Designing an antibody Fv against a bromodomain-containing protein

The target is a bromodomain-containing protein from Digenea: MEPVWIQEAKQLAEKIRPILNALRSHILAGPFQKPVTVDEAPDYYDIIVFPIDLSTMWERLKSNYYVTKSLFIADMMRMFHNCRTYNQQDSYLYRSANTLERYFINKMKEADLWP

The starting Fv, with VH and VL each numbered sequentially: VH: EVQLQESGPSLVKPSQTLSLTCSVTGDSITDDMWSWIRKFPGNKLEYMGYIAGDDDEVYHPSLKSRISITRDTSKNQYYLQLNSVTTEDTATYYCARSLGDYWGQGTSVTVSS VL: DIVLTQSPATLSVTPGDSVSLSCRASQSIRRLLHWYQQKSHESPRLLIKYAKTSVSGIPSRFSGSGSGTDFTLSINSVETEDFGMYFCQQVFKSLSTFGGGTKLEIK

The predicted pose of the binder on its target:
């Protein structure tokens, strides 16, 4: 017999999965799909202490890490914040993070998961 | 499926304003970046700018004084306005989602007296 | 200003040949580069996004490689429908720029 909190985490995961898939399939999401490599950005991990990306969130979803919506929101919002911290305001990536953040919030509102 | 369609005049006189419309189906214009790109005679592409959510706008510096990109979410359309055109603005104009995963079919605009 | 230099300007080939098209950036753009095909009287079509990622529905004979400043689009065994213009585009700065293009034409 599964504990109630595991059952609730699985129910939440069914609501989150289509949202995370929508983000992963968005054309602007390419730079966020996998961890940033040192070859791409040699100083990235000097600046970004708590990295996160869409593939890591996907693994967390599969392992029932997201026992509350707040954990999922925190990871996703941190991904966008990291992007705006590392990149200059005039970069495409900085602007992409703003657009993807709006897209994410709208998807969460449609699922009654926002705020 | 996402589709984009340009519409507007094919001939504009110098010093006038070029106004184009992009009609979008299959996607909401509030959920992405929406671009205008033009192709000059000679196969040179120029990224003119985009509009995104919360009216975030980026314009080519050479056009900044005379370009405007706007949208009407109720019609799911966005617009290009280019003021004070010259013959150097003769081009095929495209609308595109983001930086180009979907393009309109293009509209040829000639600037001539 | 990020300048993209494509070479060669024109590439004449026979169907079945394998080819490589070059795009060089004036500064590092990481992997933030797209490749497009534009055939006569058509709109550009996205082939490769973010230097190496294939776009759904694009034939597997198209592949991309490179990062930083040097990028390559490879076409393995060119087909008759592949002739046309090819453009690279940087998506590193919010103001995007395109390369000058490579014309792939029948020999």
């Amino acid at each position: 017999m599964e504990p109630v909190w595991i059952q609730e985490a699985k129910q939440l995961a069914e609501k989150i999965r289509p949202i995370l898939n929508a983000l992963r399939s968005h054309i602007l999401a390419g730079p966020f799909q996998k961890p940033v490599t040192v070859d791409e950005a040699p100083d990235y991990y000097d600046i970004i202490v708590f990295p996160i990306d869409l593939s890591t969130m996907w693994e967390r979803l599969k392992s029932n890490y997201y026992v509350t919506k707040s954990l999922f929101i925190a990871d996703m919002m941190r991904m966008f914040h990291n992007c705006r911290t590392y990149n200059q305001q005039d970069s495409y990536l900085y602007r992409s993070a703003n657009t993807l953040e709006r897209y994410f919030i709208n998807k969460m509102k449609e699922a009654d998961l926002w705020p | 499926e996402v589709q984009l369609q340009e519409s507007g005049p094919s001939l504009v006189k110098p010093s006038q304003t070029l106004s184009l419309t992009c009609s979008v189906t299959g996607d909401s214009i509030t959920d992405d970046m929406w671009s205008w790109i033009r192709k000059f005679p000679g196969n040179k592409l120029e990224y003119m700018g985009y509009i995104a959510g919360d009216d975030d706008e980026v314009y080519h510096p050479s056009l900044k004084s005379r370009i405007s990109i706007t949208r009407d979410t109720s019609k799911n359309q966005y617009y290009l306005q280019l003021n004070s055109v010259t013959t150097e603005d003769t081009a095929t104009y495209y609308c595109a989602r983001s930086l180009g995963d979907y393009w309109g079919q293009g509209t040829s605009v000639t600037v001539s007296s | 200003d990020i300048v993209l230099t494509q070479s060669p300007a024109t590439l004449s080939v026979t169907p079945g040949d394998s080819v490589s098209l070059s795009c060089r950036a004036s500064q590092s753009i990481r992997r933030l580069l797209h490749w497009y095909q534009q055939k006569s009287h058509e709109s550009p079509r996205l082939l490769i996004k973010y230097a190496k990622t294939s776009v759904s529905g694009i034939p597997s004979r198209f592949s991309g490689s490179g990062s930083g400043t040097d990028f390559t689009l490879s076409i393995n065994s060119v087909e008759t429908e592949d002739f046309g213009m090819y453009f690279c585009q940087q998506v590193f700065k919010s103001l995007s720029t395109f390369g000058g293009g490579t014309k792939l034409e029948i020999k």

All structures and binding outcomes here are computed predictions, not measurements.

1. Benchmarked against the starting Fv, VL Ser94→Ala ranks higher for predicted binding and becomes the working design. This CDR-L3 residue loses one hydrogen bond to target Asp90 but keeps the one between their backbones, suggesting that the hydroxyl is dispensable. Elsewhere, VH Tyr50 gains a hydrogen bond to target Arg95.

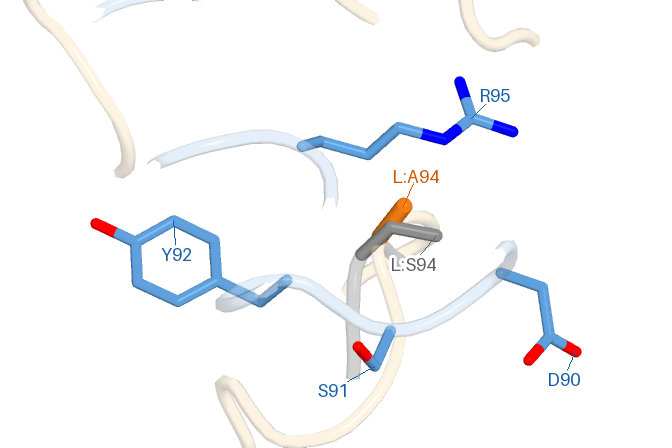
VL Ser94→Ala, with the old side chain in gray, the new one in orange, and target Asp90, Ser91, Tyr92 and Arg95 in blue. In every panel, a dashed line is a polar contact in that particular model; only those that persist from model to model count as bonds in the text.

2. With VL Val91→Leu + Phe92→Val + Ala94→Gly, the Fv likely ranks below the working design as a binder. VL positions 91 and 92 keep their contacts with target Tyr92, but target Asp90 loses both its backbone bond to VL position 94 and its salt bridge to VL Lys93. Glycine may loosen the loop, though it is not tested alone.

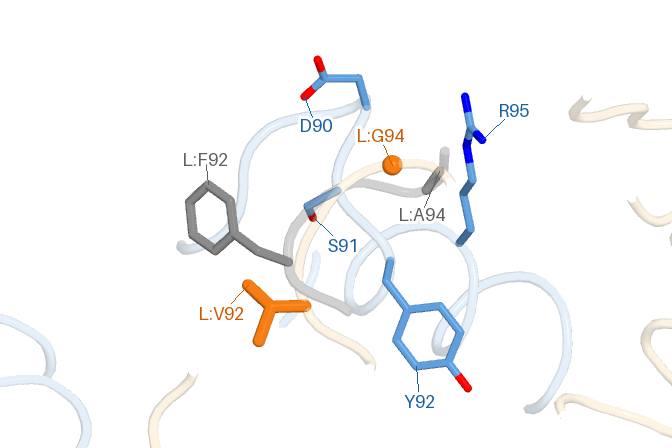
VL Ala94→Gly + Phe92→Val near target Asp90 and Tyr92.

3. VL Val91→Ser + Phe92→Asn + Ala94→Gln, when placed in the working design, shifts predicted binding unfavorably. The glutamine rests against target Ser91 and Tyr92, but CDR-L3 gives up its backbone hydrogen bonds to target Asp90 and Tyr92. The new packing seems a poor substitute for that pairing.

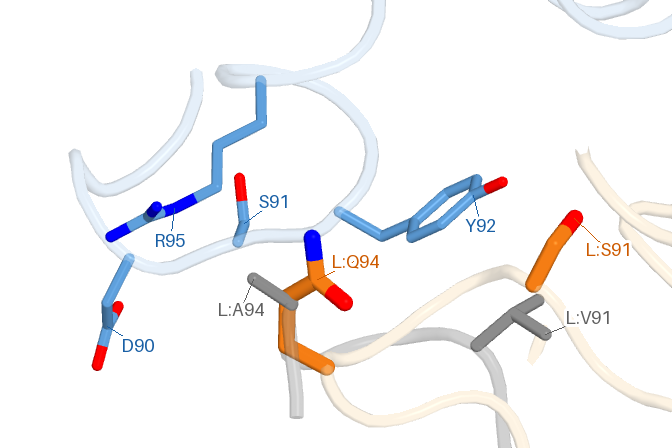
VL Ala94→Gln + Val91→Ser near target Asp90, Ser91 and Tyr92.

4. Next is VH Asp54→Glu. Predicted verdict: neutral, so the working design stays. The longer CDR-H2 side chain loses its salt bridge to target Arg102, while the backbone of VH Ala52 gains a hydrogen bond to that arginine, perhaps compensating.

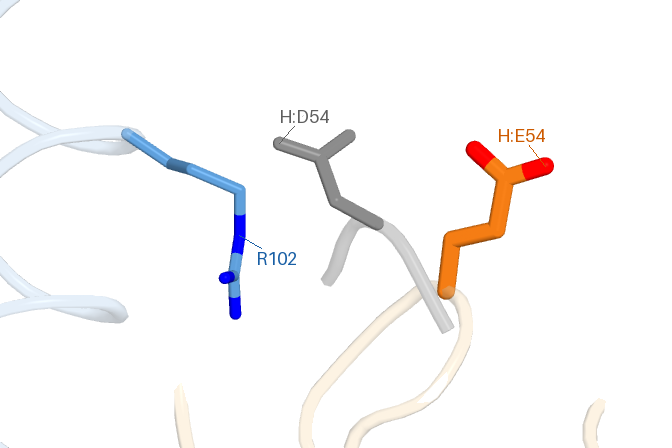
VH Asp54→Glu with target Arg102.

5. Compared with the working design, VH Ser98→Leu + VH Leu99→Met + VL Phe92→Ile ranks lower for predicted binding. In CDR-H3, leucine packs against target His26, Ile27 and Leu28, where serine made little contact, and the other two positions still engage target Tyr92. However, VH Asp31 loses target His26 and Tyr103, and VH Met33 loses target Thr99. The added bulk may displace CDR-H1.

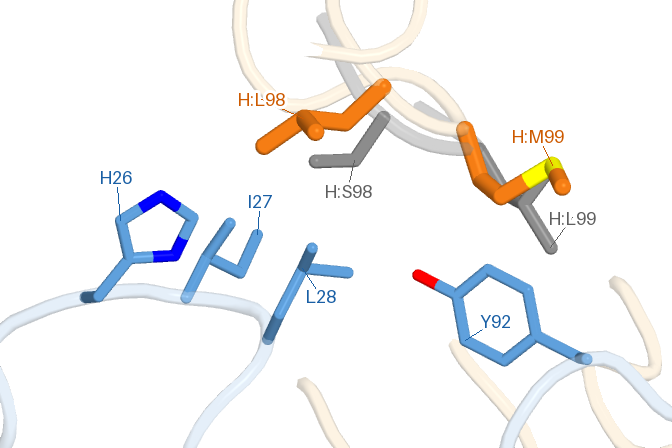
VH Ser98→Leu + Leu99→Met near target His26, Ile27, Leu28 and Tyr92.

6. With VH Asp31→Asn + Asp32→Asn + Asp56→Trp, the Fv is expected to bind less well than the working design. VH Asn31 preserves the old contacts, and VH Asn32 settles against target His26. Tryptophan replaces a salt bridge to target Arg95 with packing, and VH Tyr50 loses its bond there too. Removing negative charge beside this arginine is a plausible cost.

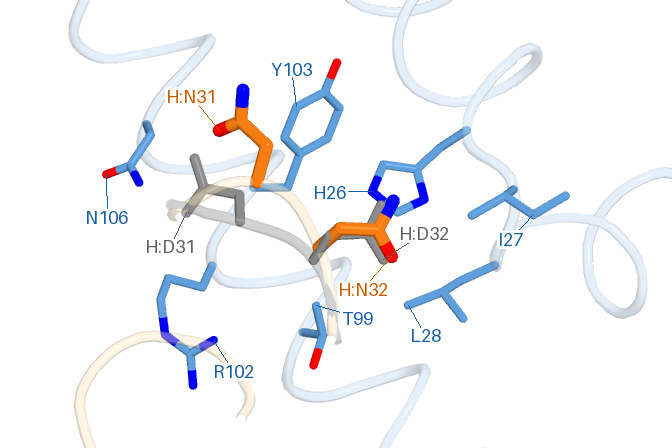
VH Asp31→Asn + Asp32→Asn near target His26 and Tyr103.

7. VL Val91→Leu, when placed in the working design, shifts predicted binding favorably and is carried forward. Both side chains lie against target Tyr92, so the contacts alone do not explain the gain, though leucine may fit the ring more snugly. The loss in trial 2 therefore probably involves its companion mutations.

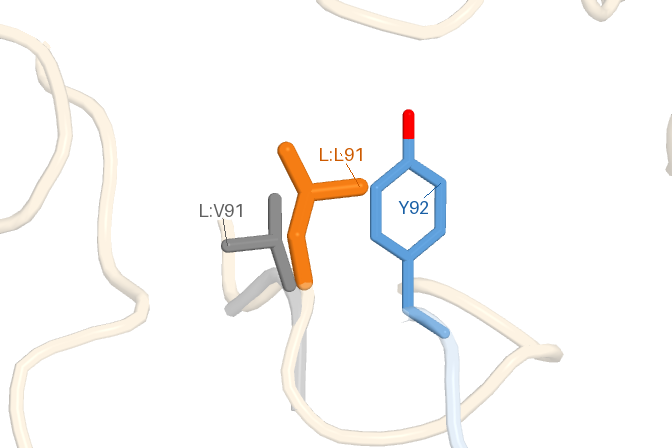
VL Val91→Leu beside target Tyr92.

8. Next is VH Met33→Gln. Predicted verdict: a large loss. This CDR-H1 methionine spans target Leu28, Tyr92, Arg95 and Thr99, whereas glutamine reaches only Leu28 and Thr99. Despite a new hydrogen bond to that threonine, a polar amide appears ill suited to this largely nonpolar patch.

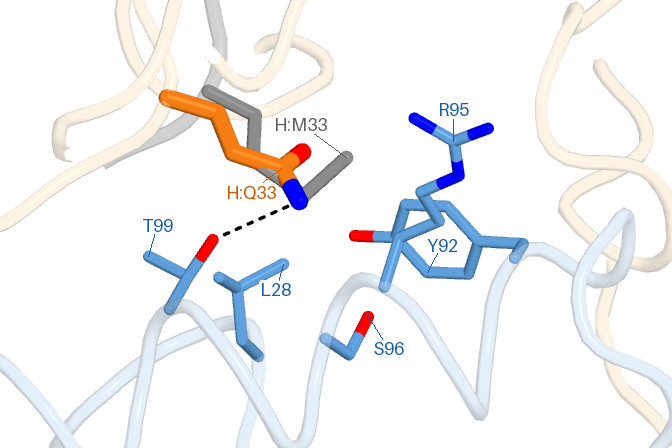
VH Met33→Gln among target Leu28, Tyr92, Arg95 and Thr99.

9. Benchmarked against the working design, VH Asp31→Gln + VL Leu32→Tyr + VL Ala94→Tyr ranks far lower for predicted binding. Each larger side chain adds packing, but VL position 94 loses its backbone bond to target Asp90, and VH Met33 and Tyr50 both lose contacts with target Arg95. VL Tyr94, now against that arginine, may be crowding them out.

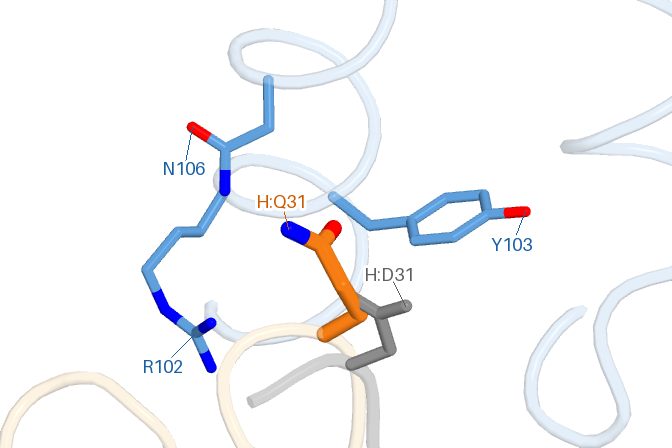
VH Asp31→Gln near target Arg102, Tyr103 and Asn106.

10. With VH Asp31→Gly + Asp32→Glu + Leu99→Phe, the Fv likely ranks below the working design as a binder. Glutamate maintains the hydrogen bond to target His26, but glycine gives up packing with target Tyr103, and phenylalanine keeps target Ile27 while losing Tyr92. Losing contact with these two rings may outweigh the bonds gained elsewhere.

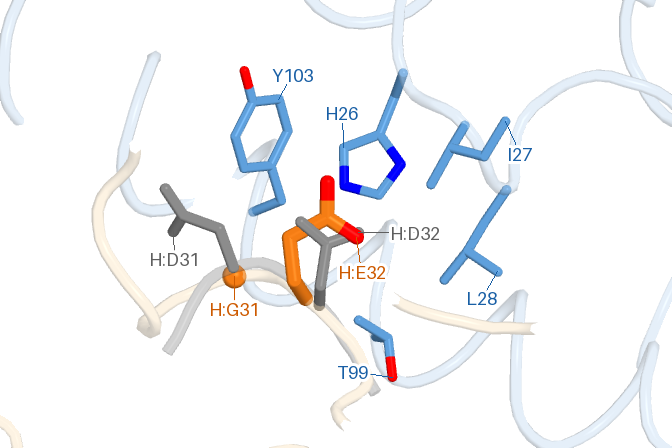
VH Asp32→Glu + Asp31→Gly near target His26 and Tyr103.

11. VL Lys93→His, when placed in the working design, shifts predicted binding unfavorably. Lysine lies against target Asp90 and forms a salt bridge with it. The shorter, mostly uncharged histidine only grazes that loop, apparently offering nothing in return.

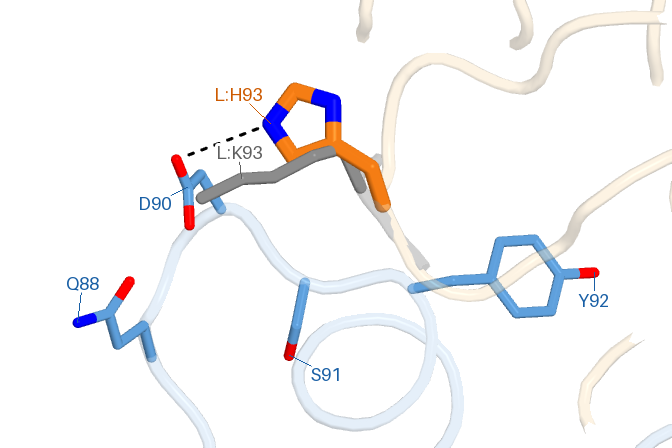
VL Lys93→His near target Asp90, Ser91 and Tyr92.

12. Next is VH Asp56→Asn. Predicted verdict: a large loss. The salt bridge and packing with target Arg95 disappear, as does the hydrogen bond from VH Tyr50 to that arginine. Because asparagine is nearly the same size as aspartate, the result points to charge as the important feature.

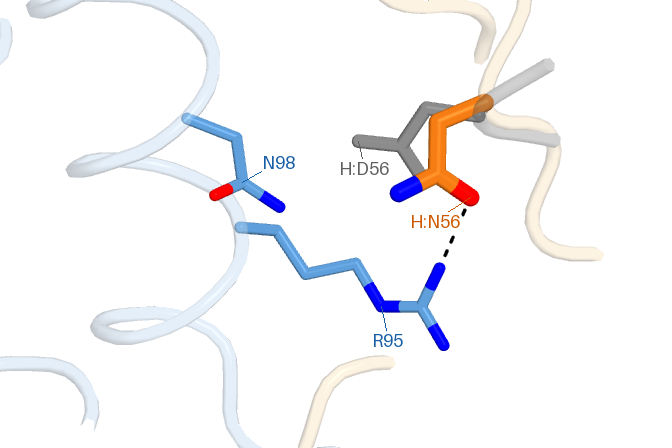
VH Asp56→Asn near target Arg95 and Asn98.

13. Compared with the working design, VH Asp31→Ser + Glu57→Asp + Leu99→Tyr ranks higher for predicted binding, and all three are carried forward. Serine stays against target Tyr103 and trades a backbone bond to target His26 for packing and a hydrogen bond with target Asn106. Tyrosine keeps target Tyr92 and moves from target Ile27 to Leu28, while VH position 57 remains peripheral. VH Asp56 gains hydrogen bonds to target Arg95 and Asn98, although VH Met33 and Tyr50 lose contacts. No single mutation can take the credit.

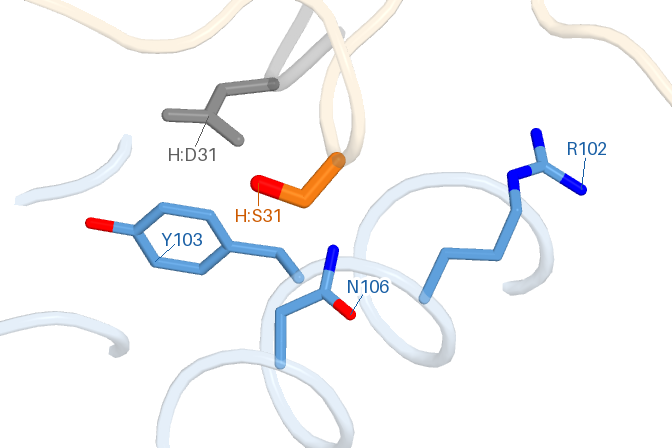
VH Asp31→Ser near target Arg102, Tyr103 and Asn106.

14. With VH Asp32→Leu, the Fv is expected to rank far below the working design as a binder. A hydrogen bond to target His26 gives way to nonpolar contact with target His26 and Ile27. Neighboring VH Ser31 also loses its bond to target Asn106, suggesting that leucine unsettles CDR-H1.

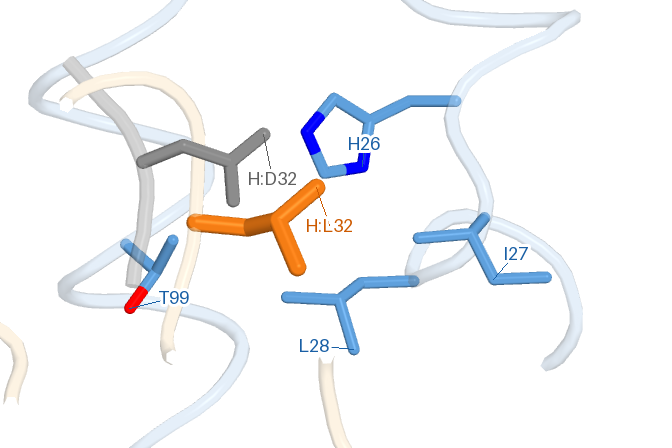
VH Asp32→Leu near target His26 and Ile27.

15. VL Lys93→Gln, when placed in the working design, leaves predicted binding about where it was and is not kept. The salt bridge to target Asp90 goes, along with the bond from VH Ser31 to target Asn106. Neither seems essential here, so the lost salt bridge may not fully explain histidine's result in trial 11, which uses an earlier working design.

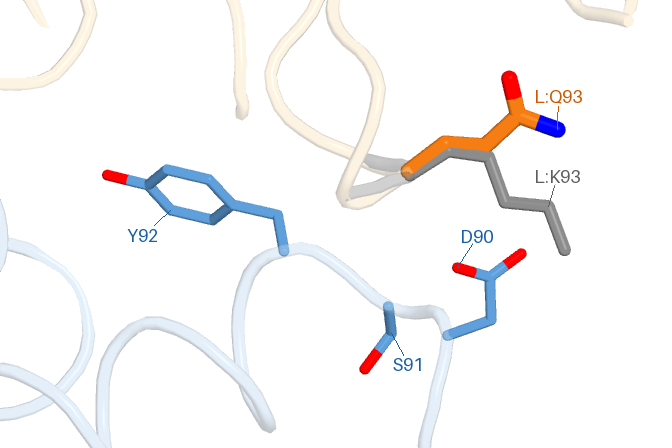
VL Lys93→Gln near target Asp90, Ser91 and Tyr92.

16. Next is VH Asp101→Asn + VL Arg30→Met + VL Ala94→Lys. Predicted verdict: a large loss. VH position 101 still meets target Ile27, and VL position 30 stays marginal. Lysine retains the backbone bond to target Asp90 but brings a positive charge close to target Arg95, while VL Tyr50 loses packing with target Tyr92. Repulsion is a plausible cause, though the lysine is not tested alone.

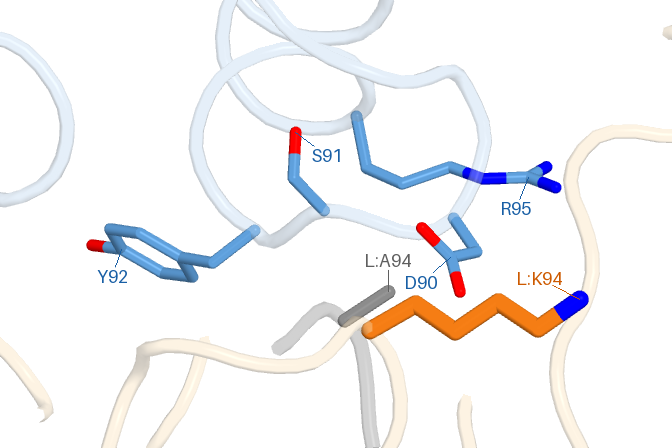
VL Ala94→Lys near target Asp90 and Arg95.

17. Benchmarked against the working design, VH Asp32→Trp ranks about equally for predicted binding and is not kept. The hydrogen bond to target His26 is replaced by packing with target His26 and Tyr103. The broad indole may repay the lost bond through aromatic contact, which leucine cannot offer.

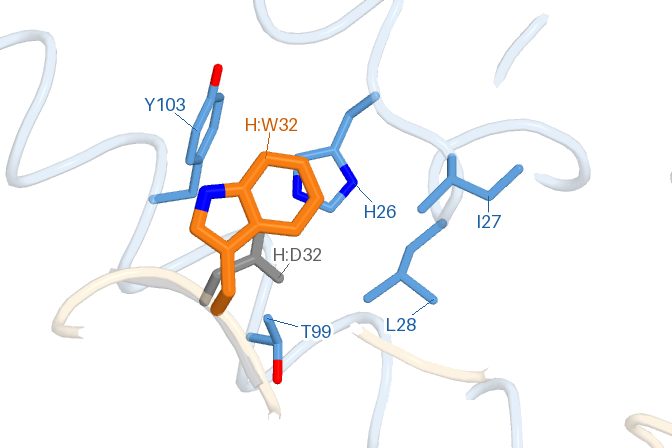
VH Asp32→Trp near target His26 and Tyr103.

The best design overall comes from trial 13 and carries VH Asp31→Ser + Glu57→Asp + Leu99→Tyr and VL Val91→Leu + Ser94→Ala. It ranks far above the starting Fv for predicted binding, and its interface is modelled with confidence.

Its sequence: VH: EVQLQESGPSLVKPSQTLSLTCSVTGDSITSDMWSWIRKFPGNKLEYMGYIAGDDDDVYHPSLKSRISITRDTSKNQYYLQLNSVTTEDTATYYCARSYGDYWGQGTSVTVSS VL: DIVLTQSPATLSVTPGDSVSLSCRASQSIRRLLHWYQQKSHESPRLLIKYAKTSVSGIPSRFSGSGSGTDFTLSINSVETEDFGMYFCQQLFKALSTFGGGTKLEIK

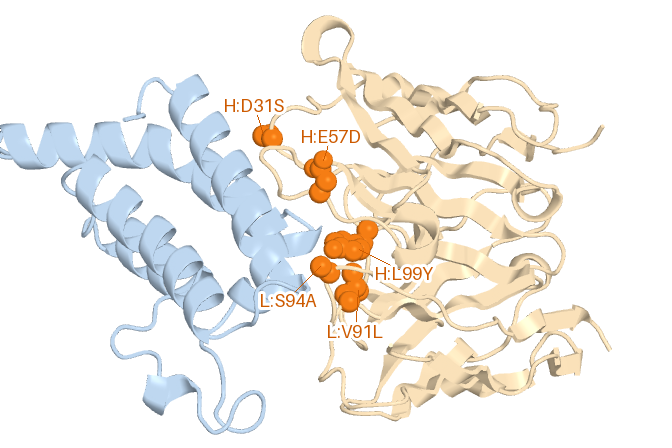
The final complex, with the target in pale blue, the Fv in pale orange, and side chains that differ from the start as orange spheres.

Against this target, the predictions favor a negative charge at VH position 56, where aspartate pairs with target Arg95 and Arg102, and a nonpolar methionine at VH position 33, against target Leu28 and Thr99. Around target Tyr92, they favor VL Leu91 and a CDR-L3 backbone that bonds to target Asp90 and Tyr92, with a small alanine at VL position 94. VH Ser31, Asp57 and Tyr99 are supported only as a set.

There is some freedom at VH position 32, which can meet target His26 with either a hydrogen-bonding aspartate or an aromatic tryptophan, and at VL position 93, which accepts lysine or glutamine. The predictions argue against neutralizing VH Asp56, and against VH Gln33, VH Leu32 and VL His93. They also disfavor every tested combination that puts glycine or a large side chain at VL position 94, even when it adds packing.